Mutational analysis of a minibinder designed against a methylated-DNA--protein-cysteine methyltransferase

The target was methylated-DNA--protein-cysteine methyltransferase from Microctonus.

Target sequence: MVIKVFTMNLNEYNNAVNLSKFKIIYGIHSSPFGNCLIGVTDDQIAICHLWFFDNLSDVCLKIMEDEWPGIELIEDKSVTNEIIKSIFSDVDDNVSIFLKGTDFQINVWEALMNIPKGNTVTYSDVAGMIENPKAIRAVATAIASNRIGYLVPCHRVFPKNNSNTKFRWGVQRKFAMLNYEKATKVIN

Starting binder sequence: QFPPELFKGLSEEEKELLESLFTLAFQNKNNEEKIKEKIKEYKEKGILKEQIENFEKWLKEFKQ

The two are predicted to dock like this:
């Protein structure tokens, strides 16, 4: 899978909202990791939101509304179903993602994309990857703010010490993602 | 296979203890000795008996 990355800093986002430049098409689907809410931009069909949950789809939708203020959200499961197939099928499809955040957040999320599937690194490793080794706490905060689970691989980052790991969508789901990647790693 | 059902029915304290084993298994470093120490501790306390057996089976397959 090749992932094409589109980015928008917060100033660019506010301008795009004021000009009504795009909408988000969303749907709820099953995945190998439970239910997921996926959102894509209507202009480039770029994945901007991928959240995992067990119950309470209304809560998950409210969170999406809060993460994308001023953007029209349109439910279309037929469009989003094709994107879900591209993410989780055996077909080697290309996908696009859309990152909205501060320049620092975008830099961190793009660095996560360089962590090989089936591998894990530490938060200090990610700080080194962005050439800011002192910014470990800021890196951890940026990683925790990721809106695109699995594809932006925040699940591949661990604390250096023996502390239990954390994950926005639940530690058990983090382990499931890592195990899934090990089992589906393309070798031979 | 990863067994998410291993966590069903556990207290929050039990979940944290089992999660510490998986955390050590997924870290990109050799935690074999630390895993053995935790398993010994849990066995001595008589906790997570079924979960430990399934974790050990999973770990053997995962490391291959």
């Amino acid at each position: 899978m090749v992932i094409k990355v589109f980015t928008m800093n917060l100033n660019e986002y506010n301008n795009a909202v004021n000009l009504s430049k795009f909408k988000i098409i969303y749907g709820i689907h099953s995945s190998p990791f439970g239910n997921c809410l996926i959102g894509v931009t209507d202009d480039q069909i770029a994945i901007c939101h991928l959240w995992f949950f067990d119950n309470l789809s209304d809560v998950c939708l409210k969170i999406m509304e809060d993460e994308w203020p001023g953007i029209e959200l349109i439910e279309d499961k037929s469009v989003t179903n094709e994107i879900i197939k591209s993410i989780f099928s055996d077909v080697d499809d290309n996908v696009s993602i859309f990152l909205k955040g501060t320049d620092f957040q975008i830099n961190v999320w793009e660095a996560l994309m360089n962590i090989p599937k089936g591998n894990t690194v530490t938060y200090s490793d990610v700080a080194g990857m962005i050439e800011n080794p002192k910014a470990i706490r800021a890196v951890a905060t940026a990683i925790a703010s990721n809106r695109i689970g699995y594809l932006v691989p925040c699940h591949r980052v661990f604390p250096k010490n023996n502390s239990n790991t954390k994950f926005r969508w639940g530690v058990q789901r983090k382990f499931a993602m890592l195990n899934y990647e090990k089992a589906t790693k393309v070798i031979n | 296979q990863f067994p998410p059902e291993l966590f069903k029915g556990l207290s929050e304290e039990e979940k944290e203890l089992l999660e510490s084993l998986f955390t050590l298994a997924f870290q990109n470093k050799n935690n074999e000795e630390k895993i053995k120490e935790k398993i010994k501790e849990y066995k001595e306390k008589g906790i997570l008996k079924e979960q430990i057996e399934n974790f050990e089976k999973w770990l053997k397959e995962f490391k291959q």

All structures and mutational effects were inferred from computed predictions rather than measured.

The first step introduced F2->M/F7->T/F62->D, and the binder's predicted hold on the target loosened sharply. In the starting binder, F2 in helix 1 lay against target F175, A176 and N179, F7 in the same helix met target Q172, and F62 in helix 4 rested on target K182. The variant could not be placed reliably on the target. Losing three aromatic rings may have removed too much packing surface, although their separate shares were unknown. The starting design remained the running best.

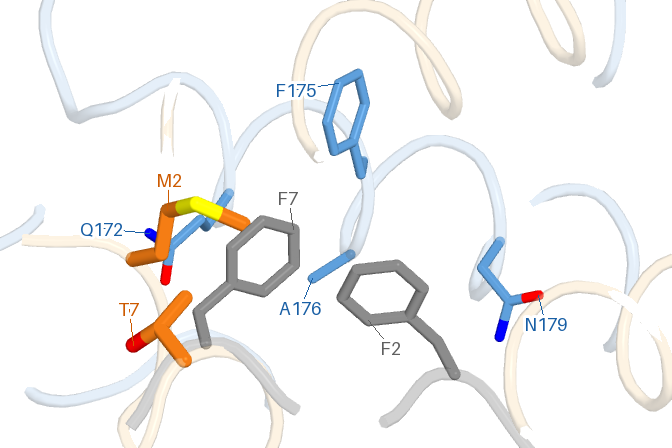
F2->M/F7->T overlaid on the earlier pose near target Q172, F175, A176 and N179, with old side chains in gray, new ones in orange and target residues in blue. The close-ups each come from a single predicted structure, whose polar contacts are dashed; the description keeps to bonds found in a majority of the models.

According to the model, L24->N/N28->K likely diminished binding greatly. Binder L24 in helix 2 had only grazed target N162, whereas N28 in the following loop had hydrogen-bonded to target T120 through both backbone and side chain. No dependable pose emerged, perhaps because a long lysine could not reproduce the asparagine's short-range bond. The pair was discarded.

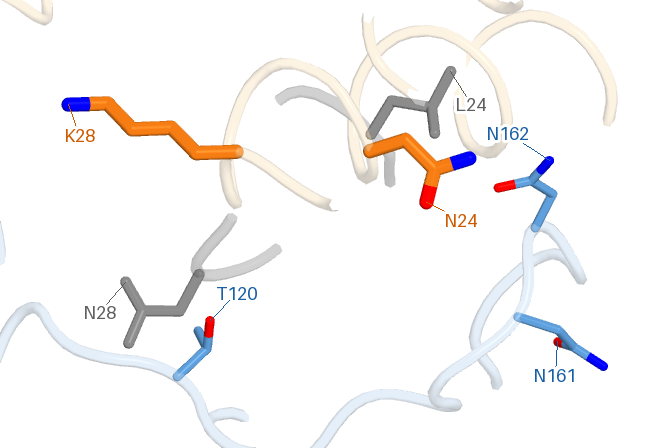
L24->N/N28->K overlaid on the earlier pose near target T120, N161 and N162.

E16->Y/E19->R, both in helix 2, made predicted binding much weaker. The backbone of binder E16 had bonded to target N164, and E19 had lain against target V171 and F175. The mutations added bulk and removed two negative charges, but the variant's position was too uncertain to show which change mattered. Neither was kept.

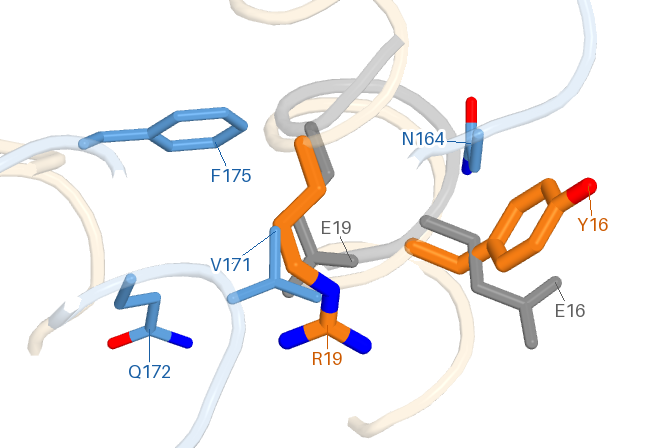
E16->Y/E19->R overlaid on the earlier pose near target N164, V171, Q172 and F175.

F7->H/S20->N rendered the modelled binder far less sticky toward the target. Binder F7 had packed against target Q172, while S20 in helix 2 had only brushed target N164. The variant had no well-defined binding position and was dropped. The more polar ring at position 7 was a plausible cause, though it was not tested alone.

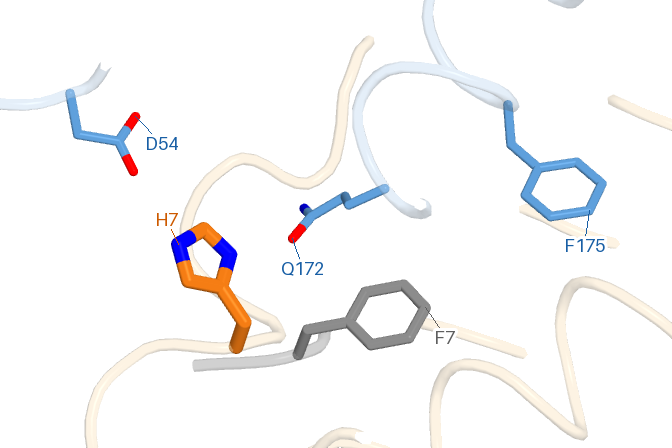
F7->H with target D54, Q172 and F175.

With E19->L/Q27->N/K34->T, the computed hold on the target loosened greatly. Binder E19 had met target V171 and F175, and K34 in helix 3 had hydrogen-bonded to target N162. Binder loop residue Q27 had lain on target F158 and bonded to the backbone of P159 and N161. Asparagine, one carbon shorter, may have lacked that reach, but there was no reliable complex to inspect. The running best stood.

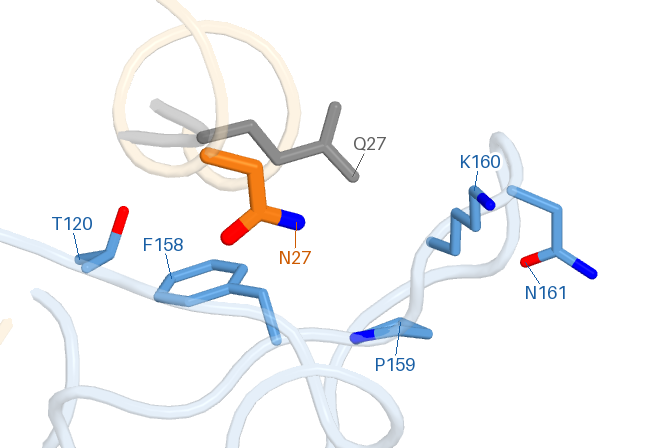
Q27->N overlaid on the earlier pose near target F158, P159, K160 and N161.

The model indicated that E19->L/K29->L/F62->I likely reduced binding by a wide margin. This step replaced the binder glutamate beside target V171 and F175, the loop lysine bonded to the backbone of target K160, and the ring against target K182. Leucine's side chain cannot donate the lysine's hydrogen bond, but without a trustworthy pose no single cause could be assigned. All three mutations were set aside.

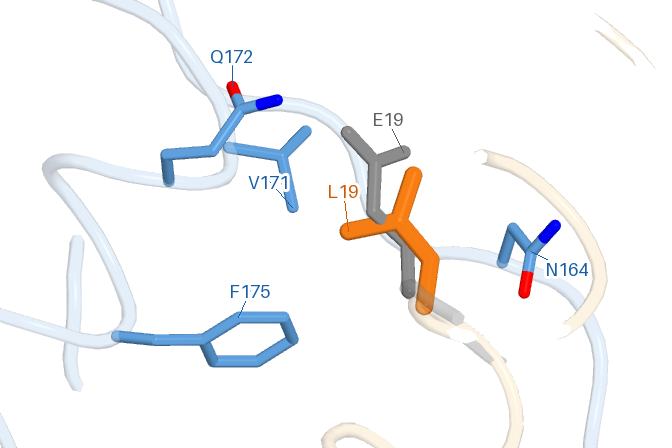
E19->L with target N164, V171, Q172 and F175.

T23->I/F26->D/Q27->T made predicted binding weaker. All three original binder residues had gathered around target F158, and F26, at the end of helix 2, had also touched target F175, L178 and N179. The variant settled elsewhere, with I23 on target W169 and T27 grazing target D54. Binder D26 bonded to the backbone of target D54, N55 and L56, close to the like charge of D54. A charged side chain probably suited the original hydrophobic patch poorly. The starting design was retained.

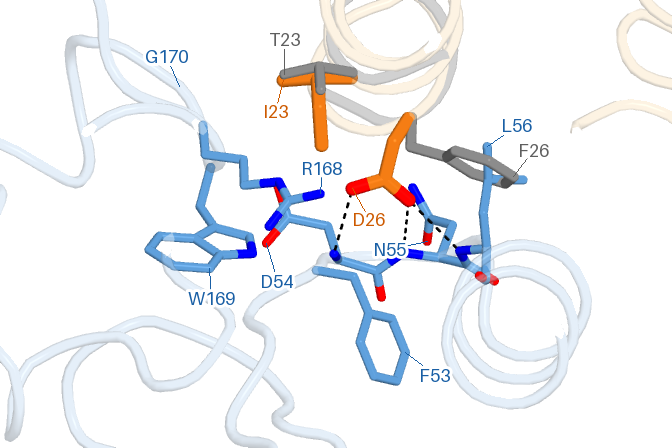
T23->I/F26->D near target F53, D54, N55, L56 and W169, with the earlier binder overlaid on the variant's pose.

Q1->S/S20->K rendered the binder stickier in the prediction. Binder position 1 only skimmed target N179 before and after, while K20 lightly touched target N162 as well as N164. Binder N28 gained packing on target T120 but lost its bond to that residue's backbone, and Q27 lost its bond to target P159. Lysine's reach toward the polar target loop may have helped, but the contacts did not clearly explain the gain. This variant became the running best.

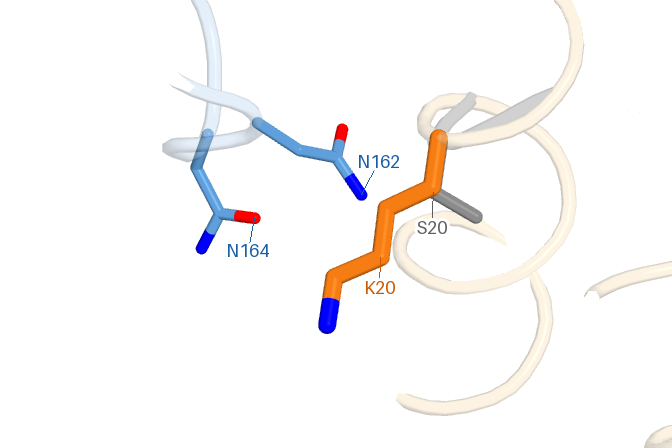
S20->K with target N162 and N164.

With P3->I added, the predicted hold tightened. The proline in binder helix 1 had made no consistent contact, whereas isoleucine lay against target F175 and N179. Binder F2 gave up its contacts with target F175, A176 and N179, and Q27 gained bonds to the backbone of target P159 and N161. The branched hydrocarbon appeared to take over the neighboring ring's role, perhaps with a better fit. The mutation was carried forward.

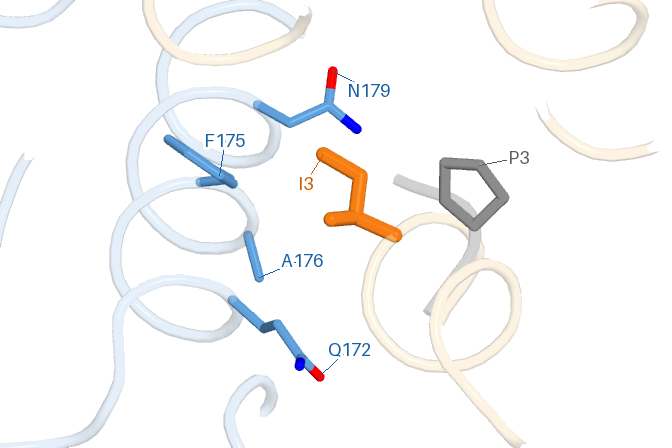
P3->I with target Q172, F175, A176 and N179.

By the model's estimate, F7->T/K15->H/K34->T likely diminished binding severely. Binder F7 had by now spanned target Q172 and F175, but threonine reached only Q172. Binder H15 in helix 2 turned a faint contact with target Q172 into a hydrogen bond, while T34 lost a light touch on target N162 and Q27 lost its bond to target P159. The new bond apparently could not offset the lost aromatic packing and loop contacts, and the step was rejected.

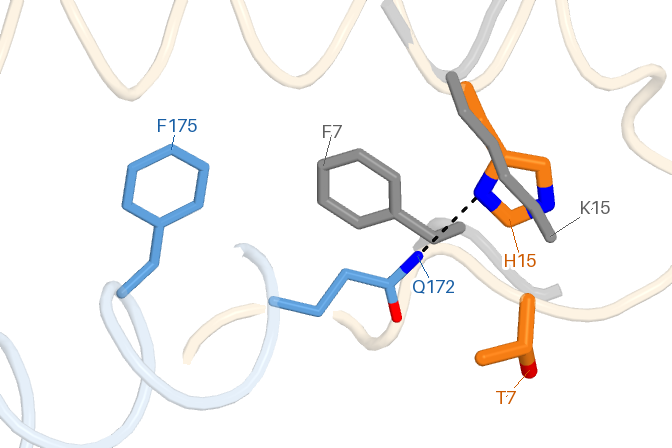
F7->T/K15->H with target Q172 and F175.

E19->A alone made computed binding weaker. The binder glutamate had covered target V171 and F175, whereas alanine reached only F175, and the binder changed its pose. The longer side chain may have helped to seat helix 2 in this sequence. The running best kept E19.

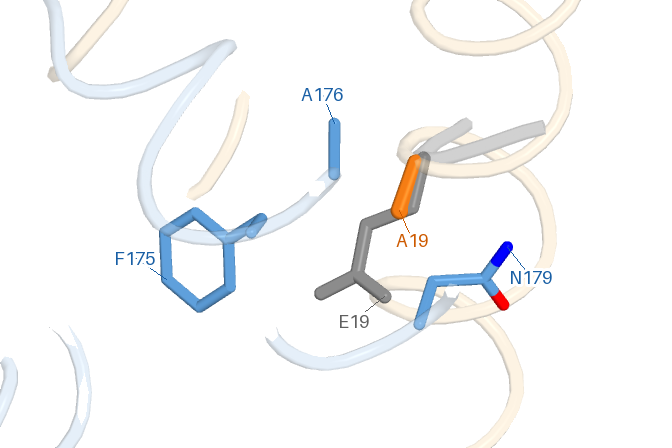
E19->A near target F175, A176 and N179, with the earlier binder overlaid on the variant's pose.

E16->D/E19->D/L24->E left the modelled binder much less sticky. Both aspartates kept the earlier contacts and added packing on target N164, to which D19 also hydrogen-bonded, while E24 lost a marginal contact with target N162. Despite some added packing elsewhere, binder F26 came off target F158, and binder Q27 and K29 lost their bonds to target N161 and K160, respectively. Those losses probably outweighed the gains, and the variant was dropped.

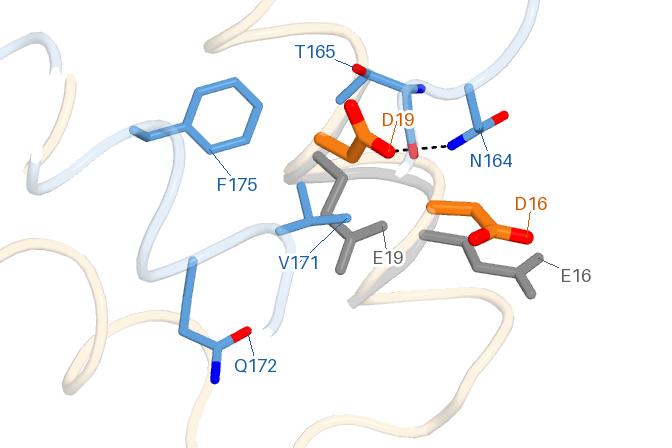
E16->D/E19->D with target N164, T165, V171 and F175.

With F7->Q/F22->R/K29->R, the predicted hold loosened drastically. Binder F7 and, from helix 2, F22 had both pressed against target F175, and K29 had bonded to the backbone of target K160. The variant found no convincing placement, plausibly because polar and charged groups were poor partners for the target's aromatic ring. The running best was unchanged.

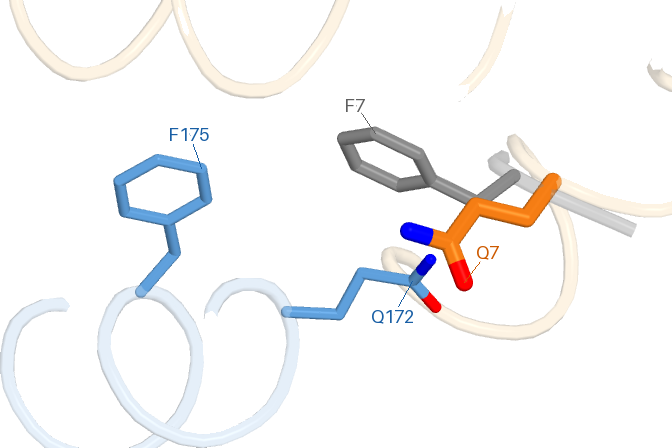
F7->Q overlaid on the earlier pose near target Q172 and F175.

The model suggested that P4->M/E19->A/F62->Y likely enhanced binding. In binder helix 1, P4 had touched only target A176, whereas the long, flexible methionine also reached target F33, Q172 and R173. Binder A19 again kept target F175 and lost V171, and Y62 stayed against target K182 while adding a hydrogen bond through its own backbone. Binder I3 and W58 gained packing on target A176 and N179, respectively. Because E19->A alone had been unfavorable, one or both accompanying mutations presumably compensated for it or changed its effect. All three were kept.

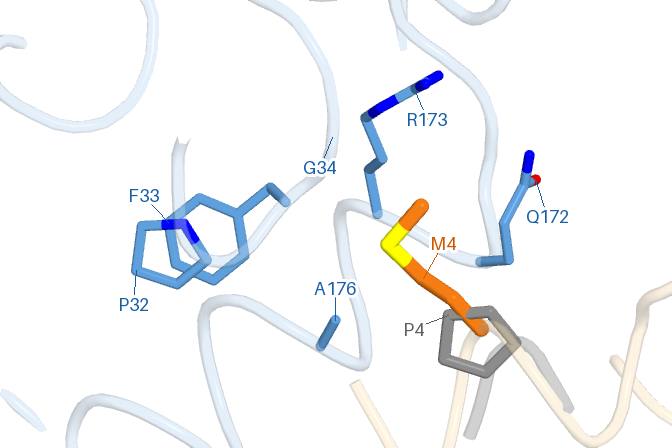
P4->M with target F33, Q172, R173 and A176.

E16->D/F22->H made predicted binding far weaker. Binder E16 had bonded through its backbone to target N164, and F22 had rested on target F175. The variant adopted another pose, with D16 in a salt bridge to target K182 and H22 against target Q172. Weaker hydrophobic packing at target F175 may have released helix 2, although the mutations were not separated. Neither was adopted.

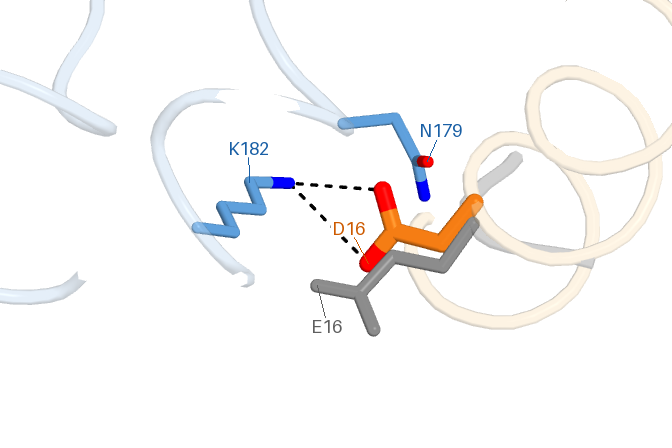
E16->D near target N179 and K182, with the earlier binder overlaid on the variant's pose.

The best design overall carried Q1->S/P3->I/P4->M/E19->A/S20->K/F62->Y. It was predicted to bind far better than the starting design, and its interface was modelled with confidence.

Final binder sequence: SFIMELFKGLSEEEKELLAKLFTLAFQNKNNEEKIKEKIKEYKEKGILKEQIENFEKWLKEYKQ

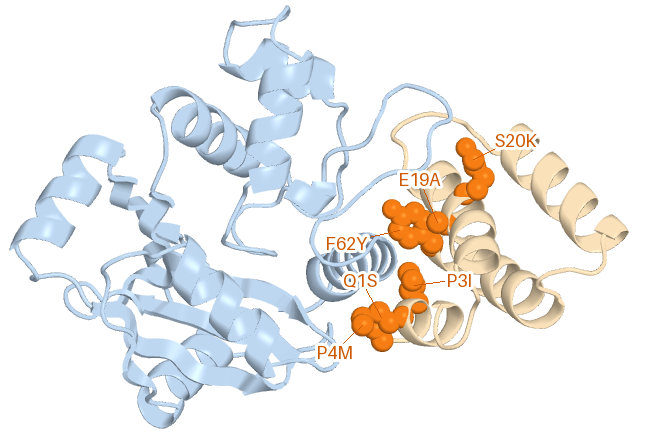
The final complex, with the target in pale blue, the binder in pale orange and side chains that differ from the start as orange spheres.

The predictions favored hydrophobic coverage of the target helix around F175, supplied by binder I3, F7, A19 and F22, with a long nonpolar side chain at position 4 reaching target F33. Of the retained mutations, only P3->I showed a benefit in isolation. An aromatic ring at binder position 26 bridged target F158, F175 and L178, supported by T23 on F158, while binder W58 and Y62 met target N179 and K182.

Along the target loops, the favored design offered hydrogen-bonding groups with sufficient reach. Binder Q27, K29 and K20 bonded to the backbone from target P159 to N162, K34 bonded to target N162, and the backbones of binder E16 and N28 engaged target N164 and T120. The predictions disfavored variants with polar or charged replacements for binder F7, F22 or F26, a shorter side chain at position 27, or new polar bonds gained at the expense of packing on target F158 and F175, although each of these trends came from mutations made in combination.